# Designing a minibinder for a glutamine ABC transporter

The target is a glutamine ABC transporter from Pasteurellaceae, or possibly one domain of it.

Target sequence: MNEQTYAMQLMKDCIPIFTVLADENRHLILKLLLDRGAMNVNQITEQLHLSRPAVSHHLKIMLQANAVSVEQIGKERFYRLAMKEEIEKIGKLVELMRQYCPSQSA

Starting binder: QSPFDQEENYQEFFIAFLRSEGFNLSPEQVKEFKEEYKKVAEEQIKKFLENKDGSLDEELMIDILRLVAYIIVAKRFKARNQ

This is the structural model for those sequences.
Amino acid sequence: MNEQTYAMQLMKDCIPIFTVLADENRHLILKLLLDRGAMNVNQITEQLHLSRPAVSHHLKIMLQANAVSVEQIGKERFYRLAMKEEIEKIGKLVELMRQYCPSQSA
Amino acid sequence: QSPFDQEENYQEFFIAFLRSEGFNLSPEQVKEFKEEYKKVAEEQIKKFLENKDGSLDEELMIDILRLVAYIIVAKRFKARNQ
């Protein structure tokens, strides 16, 4: 895979995580998980000014984007940060963008 | 150097990405996208710099905000040009 094709695919792969990061309520959820570790939906909802369905919806988006992971313990689902791979992808993408030169491609 | 010095590289990358996704941009549309992107990115970066708590890598956060600005502007642009 050539470098330009790789950069475009990497950008496409990162769109979900950037979409997670573009929402202020999801920033609050990320901060909670960073500070407190794993939390279920009720615990997160108690700390925010959002309804439980809204929190659950945000967590689904974050899970699908690999911003969080979930573990089922009994009947409870506990969410935790899982952004290591995504941060590494962002780092690679940023490096490619900083070096991007479109001259001669027009 | 200023975090804005590499802005041209980011803008050209974003235009190339839009084209790779199948959007045929006229020269006028490219100019409009770049102007709107720059405005959004500058606003978000300025707010971050005014309110940062120092706990995060500043350079990485600024780059993330550029990518967020792309998302915001690209969504608006695609909606207008359907």
């Amino acid at each position: 895979m050539n470098e330009q094709t790789y950069a475009m695919q990497l950008m496409k792969d990162c769109i979900p995580i950037f979409t997670v990061l573009a929402d202020e309520n999801r920033h609050l959820i990320l901060k909670l998980l960073l500070d407190r570790g794993a939390m279920n939906v009720n615990q997160i909802t108690e700390q925010l000014h959002l309804s439980r369905p809204a929190v659950s919806h945000h967590l689904k988006i974050m899970l699908q984007a690999n911003a969080v992971s979930v573990e089922q313990i009994g009947k409870e689902r506990f969410y935790r940060l899982a952004m290591k791979e995504e941060i590494e992808k962002i780092g690679k993408l940023v490096e490619l963008m900083r070096q991007y030169c479109p001259s001669q491609s027009a | 150097q200023s975090p804005f010095d590499q802005e041209e590289n980011y803008q050209e990358f974003f235009i190339a990405f839009l084209r790779s996704e199948g959007f045929n941009l006229s020269p006028e549309q490219v100019k409009e996208f770049k102007e709107e992107y720059k405005k959004v990115a500058e606003e978000q970066i300025k707010k971050f710099l005014e309110n940062k708590d120092g706990s995060l890598d500043e350079e990485l956060m600024i780059d993330i905000l550029r990518l967020v600005a792309y998302i915001i502007v690209a969504k608006r642009f695609k909606a207008r040009n359907q």

Every structure and binding effect described here is inferred by computation, not measured.

## Trial 1

Would changing alanine 16 to glutamate make the binder better?

Prediction: Probably not; it looks unchanged. In the binder's first helix, Ala16 rests against the target's Tyr100, whereas the longer glutamate lies against the target's Met8. One contact seems to stand in for the other, and the starting binder remains the working design.

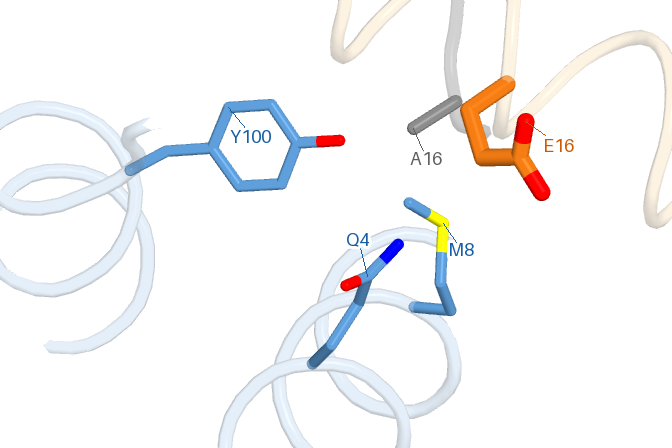
Alanine 16 to glutamate near the target's Gln4, Met8 and Tyr100, with the old side chain gray, the new one orange and target residues blue. Only one of the repeated predictions is pictured each time, with dashes for its possible hydrogen bonds; the text counts only contacts that most of the models share.

## Trial 2

Does changing glutamate 21 to alanine improve or worsen binding to the target?

Prediction: It worsens binding greatly, and the edit is dropped. Glu21, in the binder's first helix, only grazes the target's Lys12, yet with alanine there is no reliable bound structure. A negative charge near that lysine may help, but so faint a contact does not explain so large a loss.

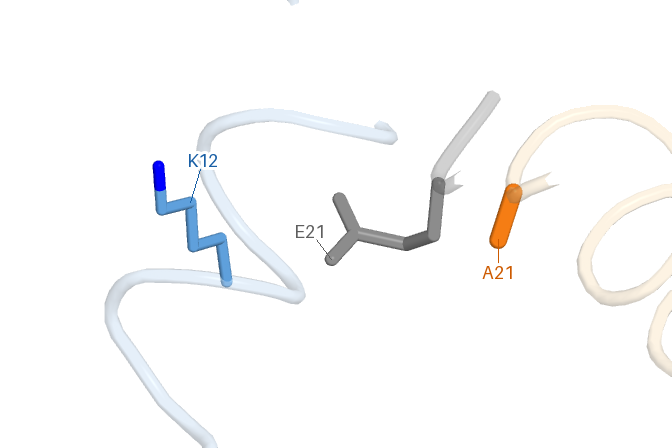
Glutamate 21 to alanine, with the target's Lys12.

## Trial 3

What does changing leucine 60 to phenylalanine do to the binder's affinity?

Prediction: It raises it. Leu60, in the binder's third helix, hardly reaches the target's Ile90, while phenylalanine settles against Ile87, Ile90 and Gly91. Glycine has no side chain and so leaves room on the target helix, and the broad ring plausibly fills that space while covering the nonpolar isoleucines. Phe60 joins the working design.

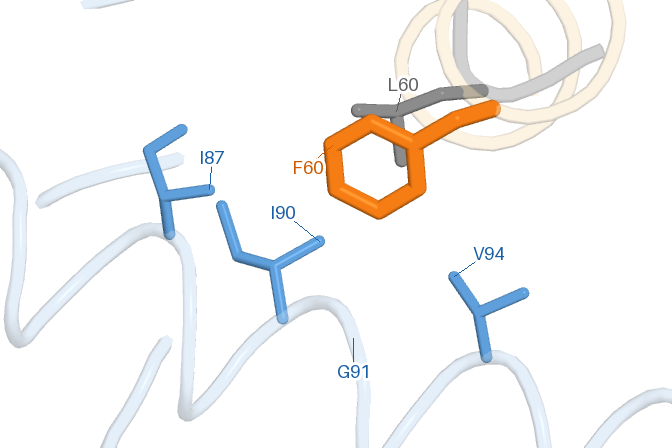
Leucine 60 to phenylalanine, with the target's Ile87, Ile90, Gly91 and Val94.

## Trial 4

Is binding preserved when lysine 52 is changed to proline?

Prediction: Yes, essentially preserved. Position 52 lies in a binder loop, and neither residue keeps any lasting contact with the target. Proline restricts the backbone, which this loop apparently tolerates without benefit. The working design keeps lysine.

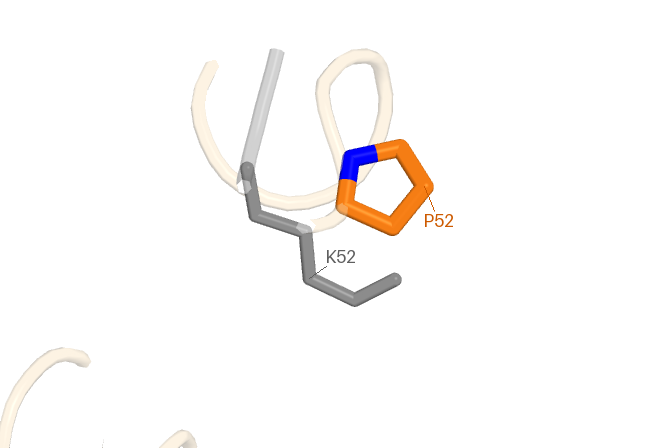
Lysine 52 to proline, with no target residue close enough to draw.

## Trial 5

In your view, does changing asparagine 9 to leucine make the binder stick better?

Prediction: No, binding stays roughly where it is. Asn9, in the binder's first helix, forms a hydrogen bond to the backbone of the target's Arg98. Leucine's side chain cannot make that bond and only brushes the target's Met97, Arg98 and Tyr100. Either the bond contributes little or these light contacts make up for it. Asn9 stays.

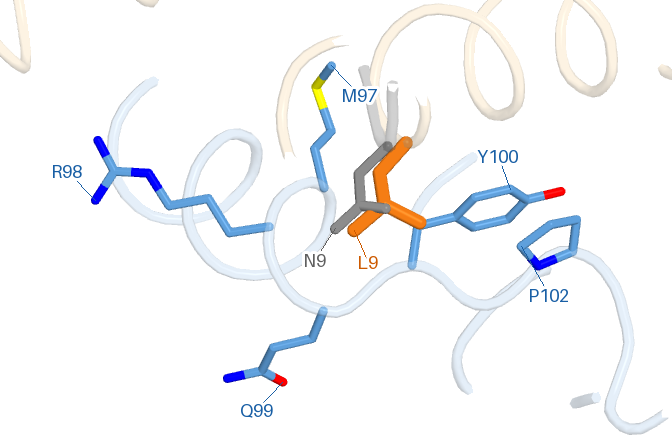
Asparagine 9 to leucine, with the target's Met97, Arg98, Gln99, Tyr100 and Pro102.

## Trial 6

Does changing phenylalanine 17 to leucine, together with isoleucine 64 to histidine, do anything to binding?

Prediction: Yes, it weakens it severely. In the working design, Phe17 of the first helix lies against the target's Met8, Met11, Lys12 and Ile15, and Ile64 of the third helix skims the target's Leu21 and Ile90. The variant has no dependable placement on the target. Losing the ring could hurt, as could putting polar histidine near hydrophobic residues, and this trial cannot separate the two. Neither edit is kept.

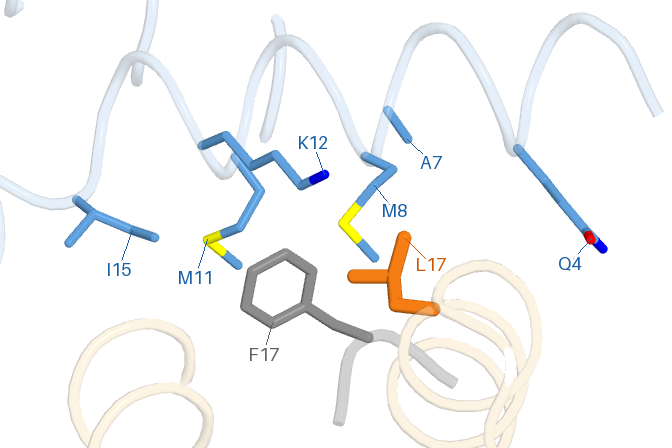
Phenylalanine 17 to leucine, with the target's Gln4, Ala7, Met8, Met11, Lys12 and Ile15.

## Trial 7

Would changing glutamine 6 to arginine make the binder better?

Prediction: Probably not; it looks about the same. Gln6, in the binder's first helix, leans on the target's Arg98. Arginine keeps that contact but brings two positive charges together. Surrounding water may soften the repulsion, and the working design is unchanged.

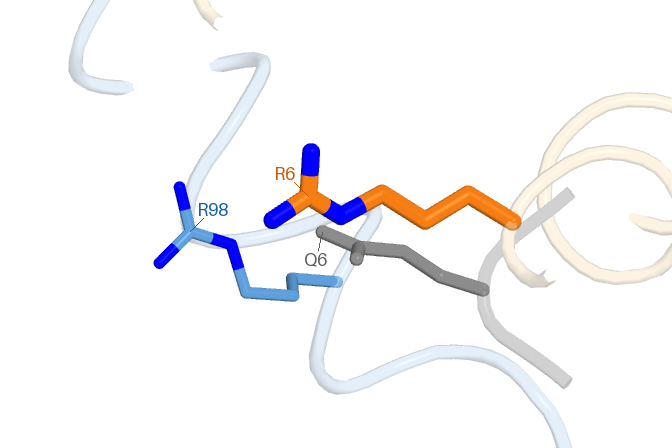
Glutamine 6 to arginine, with the target's Arg98.

## Trial 8

Can you tell whether changing glutamine 6 to phenylalanine improves or worsens binding?

Prediction: Neither; it looks neutral. The ring rests on the target's Arg98 as glutamine does, and the binder's Asn9 gains a hydrogen bond to the backbone of the target's Tyr100. Polar, charged and aromatic residues all fare alike at position 6, suggesting that the target asks little of it. Gln6 stays.

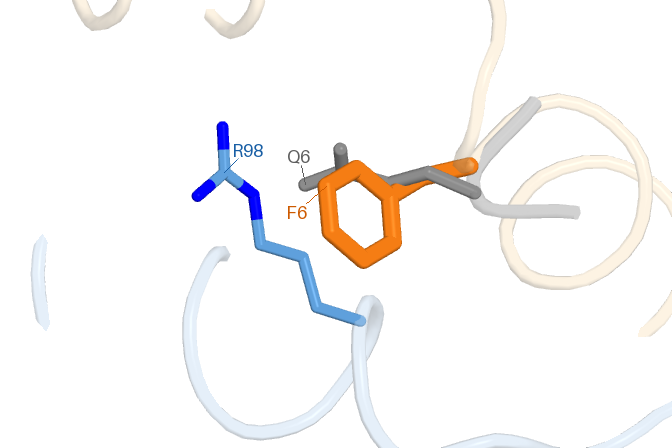
Glutamine 6 to phenylalanine, with the target's Arg98.

## Trial 9

What happens to affinity when glutamate 12 is changed to lysine and phenylalanine 17 to leucine?

Prediction: It falls sharply. In the binder's first helix, Glu12 sits against the target's Tyr100 and Pro102, while Phe17 covers the patch around the target's Met11. With both replaced, no trustworthy complex emerges. Leu17 is shared with trial 6, which casts suspicion on it, but the charge reversal at position 12 may also matter. Both edits are discarded.

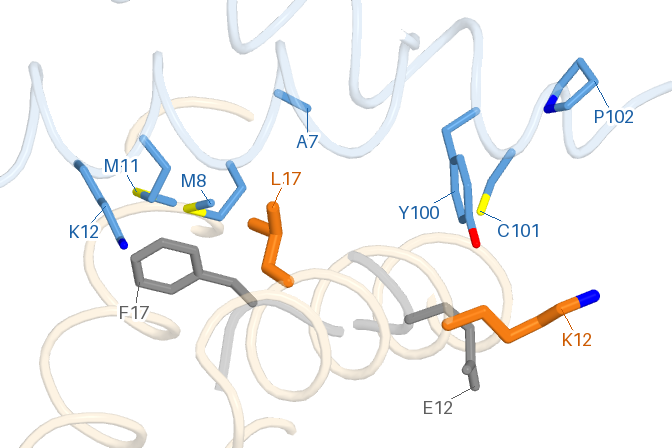
Phenylalanine 17 to leucine and glutamate 12 to lysine, with the target's Ala7, Met8, Met11, Lys12, Tyr100, Cys101 and Pro102.

## Trial 10

Is binding preserved on changing phenylalanine 17 to methionine and glutamate 21 to histidine?

Prediction: No, it is greatly reduced. Met17 retains the target's Met8 and Met11 but loses Lys12 and Ile15, and His21 only grazes the target's Met11 and Lys12.

The changes spread further. The binder's Glu12 loses the target's Tyr100, and its Phe13 loses Ala7 and Met8. In the third helix, Phe60, Asp63 and Ile64 gain the target's Val94, Met97 and Ile90, respectively, evidently without compensating. A flexible methionine may anchor the first helix less well than a ring, but replacing Glu21 alone is already costly in trial 2. Neither edit is kept.

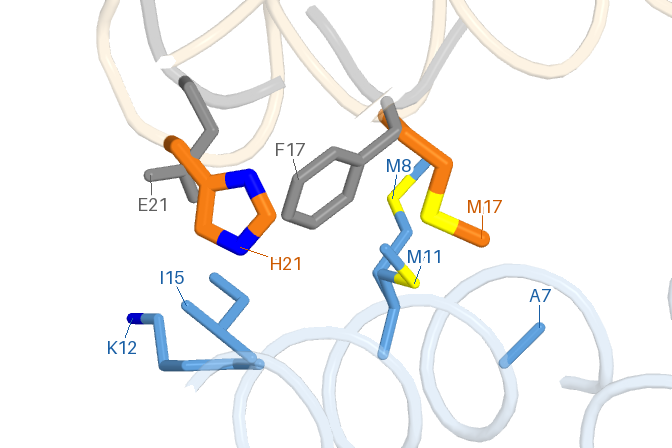
Phenylalanine 17 to methionine and glutamate 21 to histidine, with the target's Ala7, Met8, Met11, Lys12 and Ile15.

## Trial 11

Do you think changing glutamate 59 to phenylalanine makes the binder stick better?

Prediction: No, binding holds about steady. Glu59, in the binder's third helix, forms a salt bridge with the target's Arg98 in the starting complex, but in the working design it hardly meets that residue. Phenylalanine is equally peripheral, so little seems to be lost or gained. Glu59 stays.

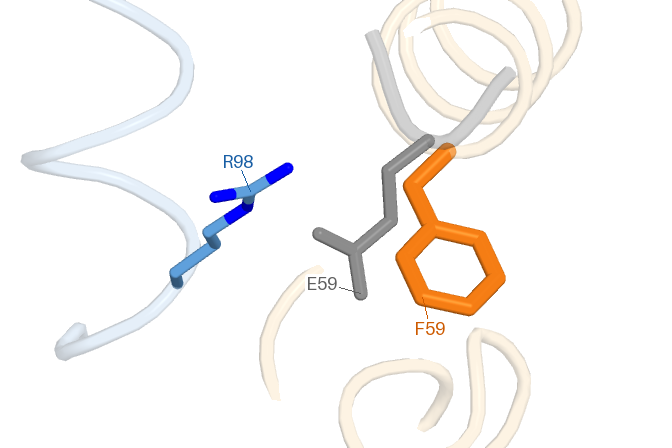
Glutamate 59 to phenylalanine, with the target's Arg98.

## Trial 12

Does changing phenylalanine 13 to valine, along with phenylalanine 14 to methionine, affect binding at all?

Prediction: Yes, it weakens it drastically. Phe13, in the binder's first helix, nestles among the target's Ala7, Met8, Met11, Leu93, Met97 and Tyr100, with Phe14 alongside on Met11 and Met97. The variant yields no credible bound arrangement. Both replacements are hydrophobic, so the loss probably reflects size and shape, although valine also suits a helix less well. The share of each edit is unknown, and both rings stay.

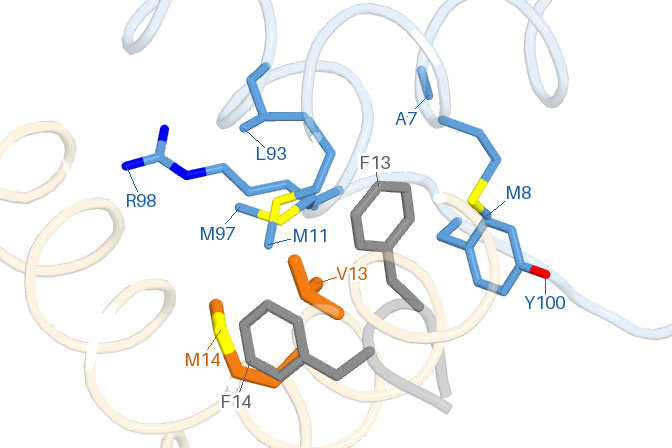
Phenylalanine 13 to valine and phenylalanine 14 to methionine, laid onto the earlier design's pose, with the target's Ala7, Met8, Met11, Leu93, Met97, Arg98 and Tyr100.

## Trial 13

Would changing phenylalanine 13 to leucine and phenylalanine 60 to asparagine make the binder better?

Prediction: Probably not; it looks far worse. The binder gives up one ring in the pocket between the target's Met11 and Met97, and another over Ile87, Ile90 and Gly91, and its position on the target becomes uncertain. Leucine may underfill the first site and polar asparagine may suit the second poorly, but neither edit is tested alone. Both are dropped.

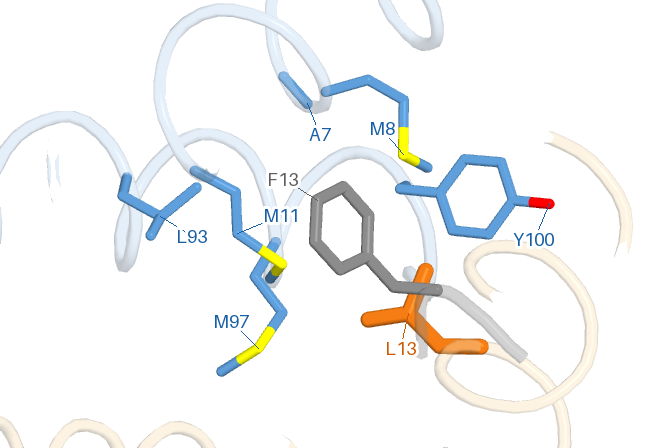
Phenylalanine 13 to leucine, with the target's Ala7, Met8, Met11, Leu93, Met97 and Tyr100.

## Trial 14

Does changing phenylalanine 60 to aspartate improve or worsen binding?

Prediction: It worsens it by a wide margin. The binder's Asp60 forms a salt bridge with the target's Arg98 but abandons Ile87, Ile90 and Gly91. An ion pair apparently cannot repay the loss of that nonpolar cover. This fits the other trials at position 60, where a large hydrophobic ring fares best, and Phe60 stays.

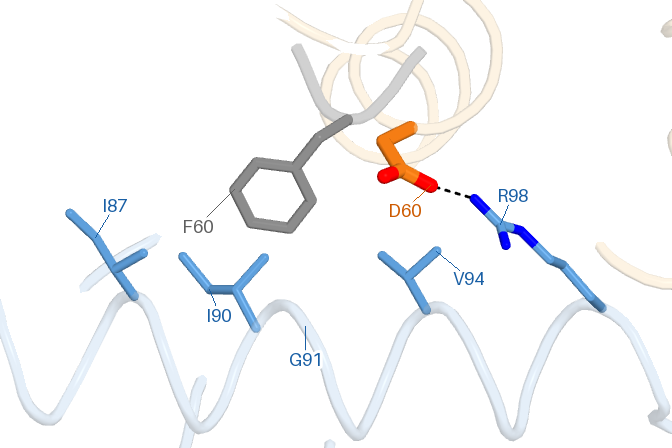
Phenylalanine 60 to aspartate, with the target's Ile87, Ile90, Gly91, Val94 and Arg98.

## Trial 15

What does changing leucine 67 to glycine do to the binder's affinity?

Prediction: It raises it. Leu67, in the binder's third helix, presses on the target's Met11, Phe18 and Met97, whereas glycine only just reaches Phe18. Farther along that helix, however, Tyr70 gains contact with the target's Ile15, and Ile71 with the target's Thr19. Glycine usually destabilizes a helix, but removing leucine's bulk here may let the helix settle closer to the target. Gly67 joins the working design.

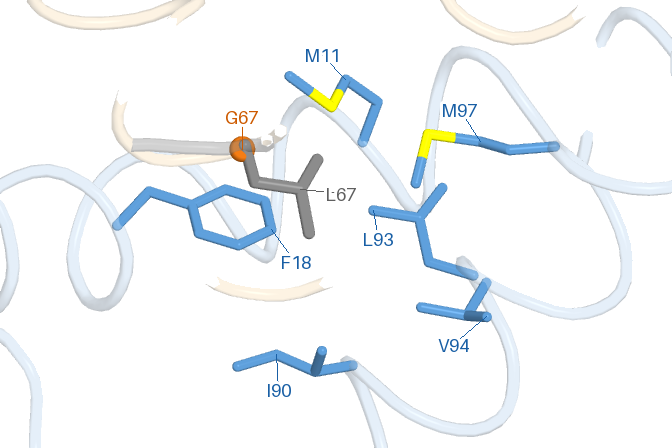
Leucine 67 to glycine, with the target's Met11, Phe18, Ile90, Leu93, Val94 and Met97.

## Trial 16

Is binding preserved on changing leucine 65 to alanine and isoleucine 71 to valine?

Prediction: Preserved and improved. Both positions lie in the binder's third helix, and position 65 has no sustained target contact before or after. Ile71 meets the target's Ile15, Phe18, Thr19 and Ala22, while the shorter valine keeps only Phe18 and Thr19.

Elsewhere, the binder's Val68 gains the target's Phe18, Ile72 gains Ala22, and Phe48 of the second helix gains His27. Smaller side chains may allow a snugger overall fit, though neither edit can be credited alone. Both are carried forward.

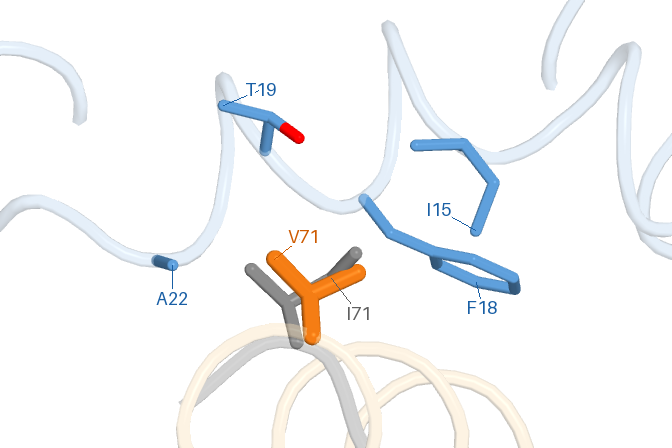
Isoleucine 71 to valine, with the target's Ile15, Phe18, Thr19 and Ala22.

## What this target wants from a binder

The best design combines leucine 60 to phenylalanine, leucine 65 to alanine, leucine 67 to glycine and isoleucine 71 to valine. It is predicted to bind far better than the starting binder, with a confidently modelled interface.

Final binder: QSPFDQEENYQEFFIAFLRSEGFNLSPEQVKEFKEEYKKVAEEQIKKFLENKDGSLDEEFMIDIARGVAYVIVAKRFKARNQ

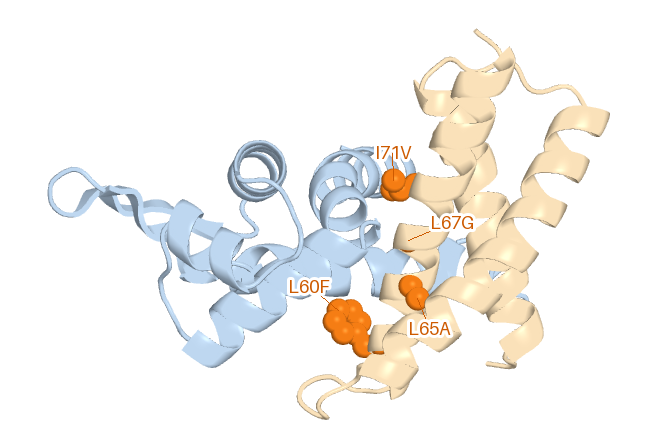
The whole final complex, with the target pale blue, the binder pale orange and the side chains that differ from the start as orange spheres.

The predictions favor aromatic side chains over the target's methionine-rich face. The binder's Phe13 and Phe14 engage the target's Met11 and Met97, Phe17 extends the cover to Ile15, and Tyr10 lies on Met97 and Arg98. Every variant that replaces one of these phenylalanines fares far worse, though each carries a second edit. A single edit supports another ring, Phe60, over the target's Ile87, Ile90 and Gly91.

Farther along the third helix, the predictions favor less bulk: glycine at 67, and valine at 71 paired with alanine at 65. The binder's Val68, Tyr70, Val71 and Ile72 then line the target helix from Met11 to Ala22.

Around this core, the binder's Asp63 forms a salt bridge with the target's Arg98, and its Lys47 forms another with the target's Glu24, though neither is tested directly. Positions 6, 9, 16, 52 and 59 tolerate the edits tried without gain. The predictions argue against shrinking the central rings, placing a polar or charged residue at position 60, or removing Glu21, whose importance its contacts leave unexplained.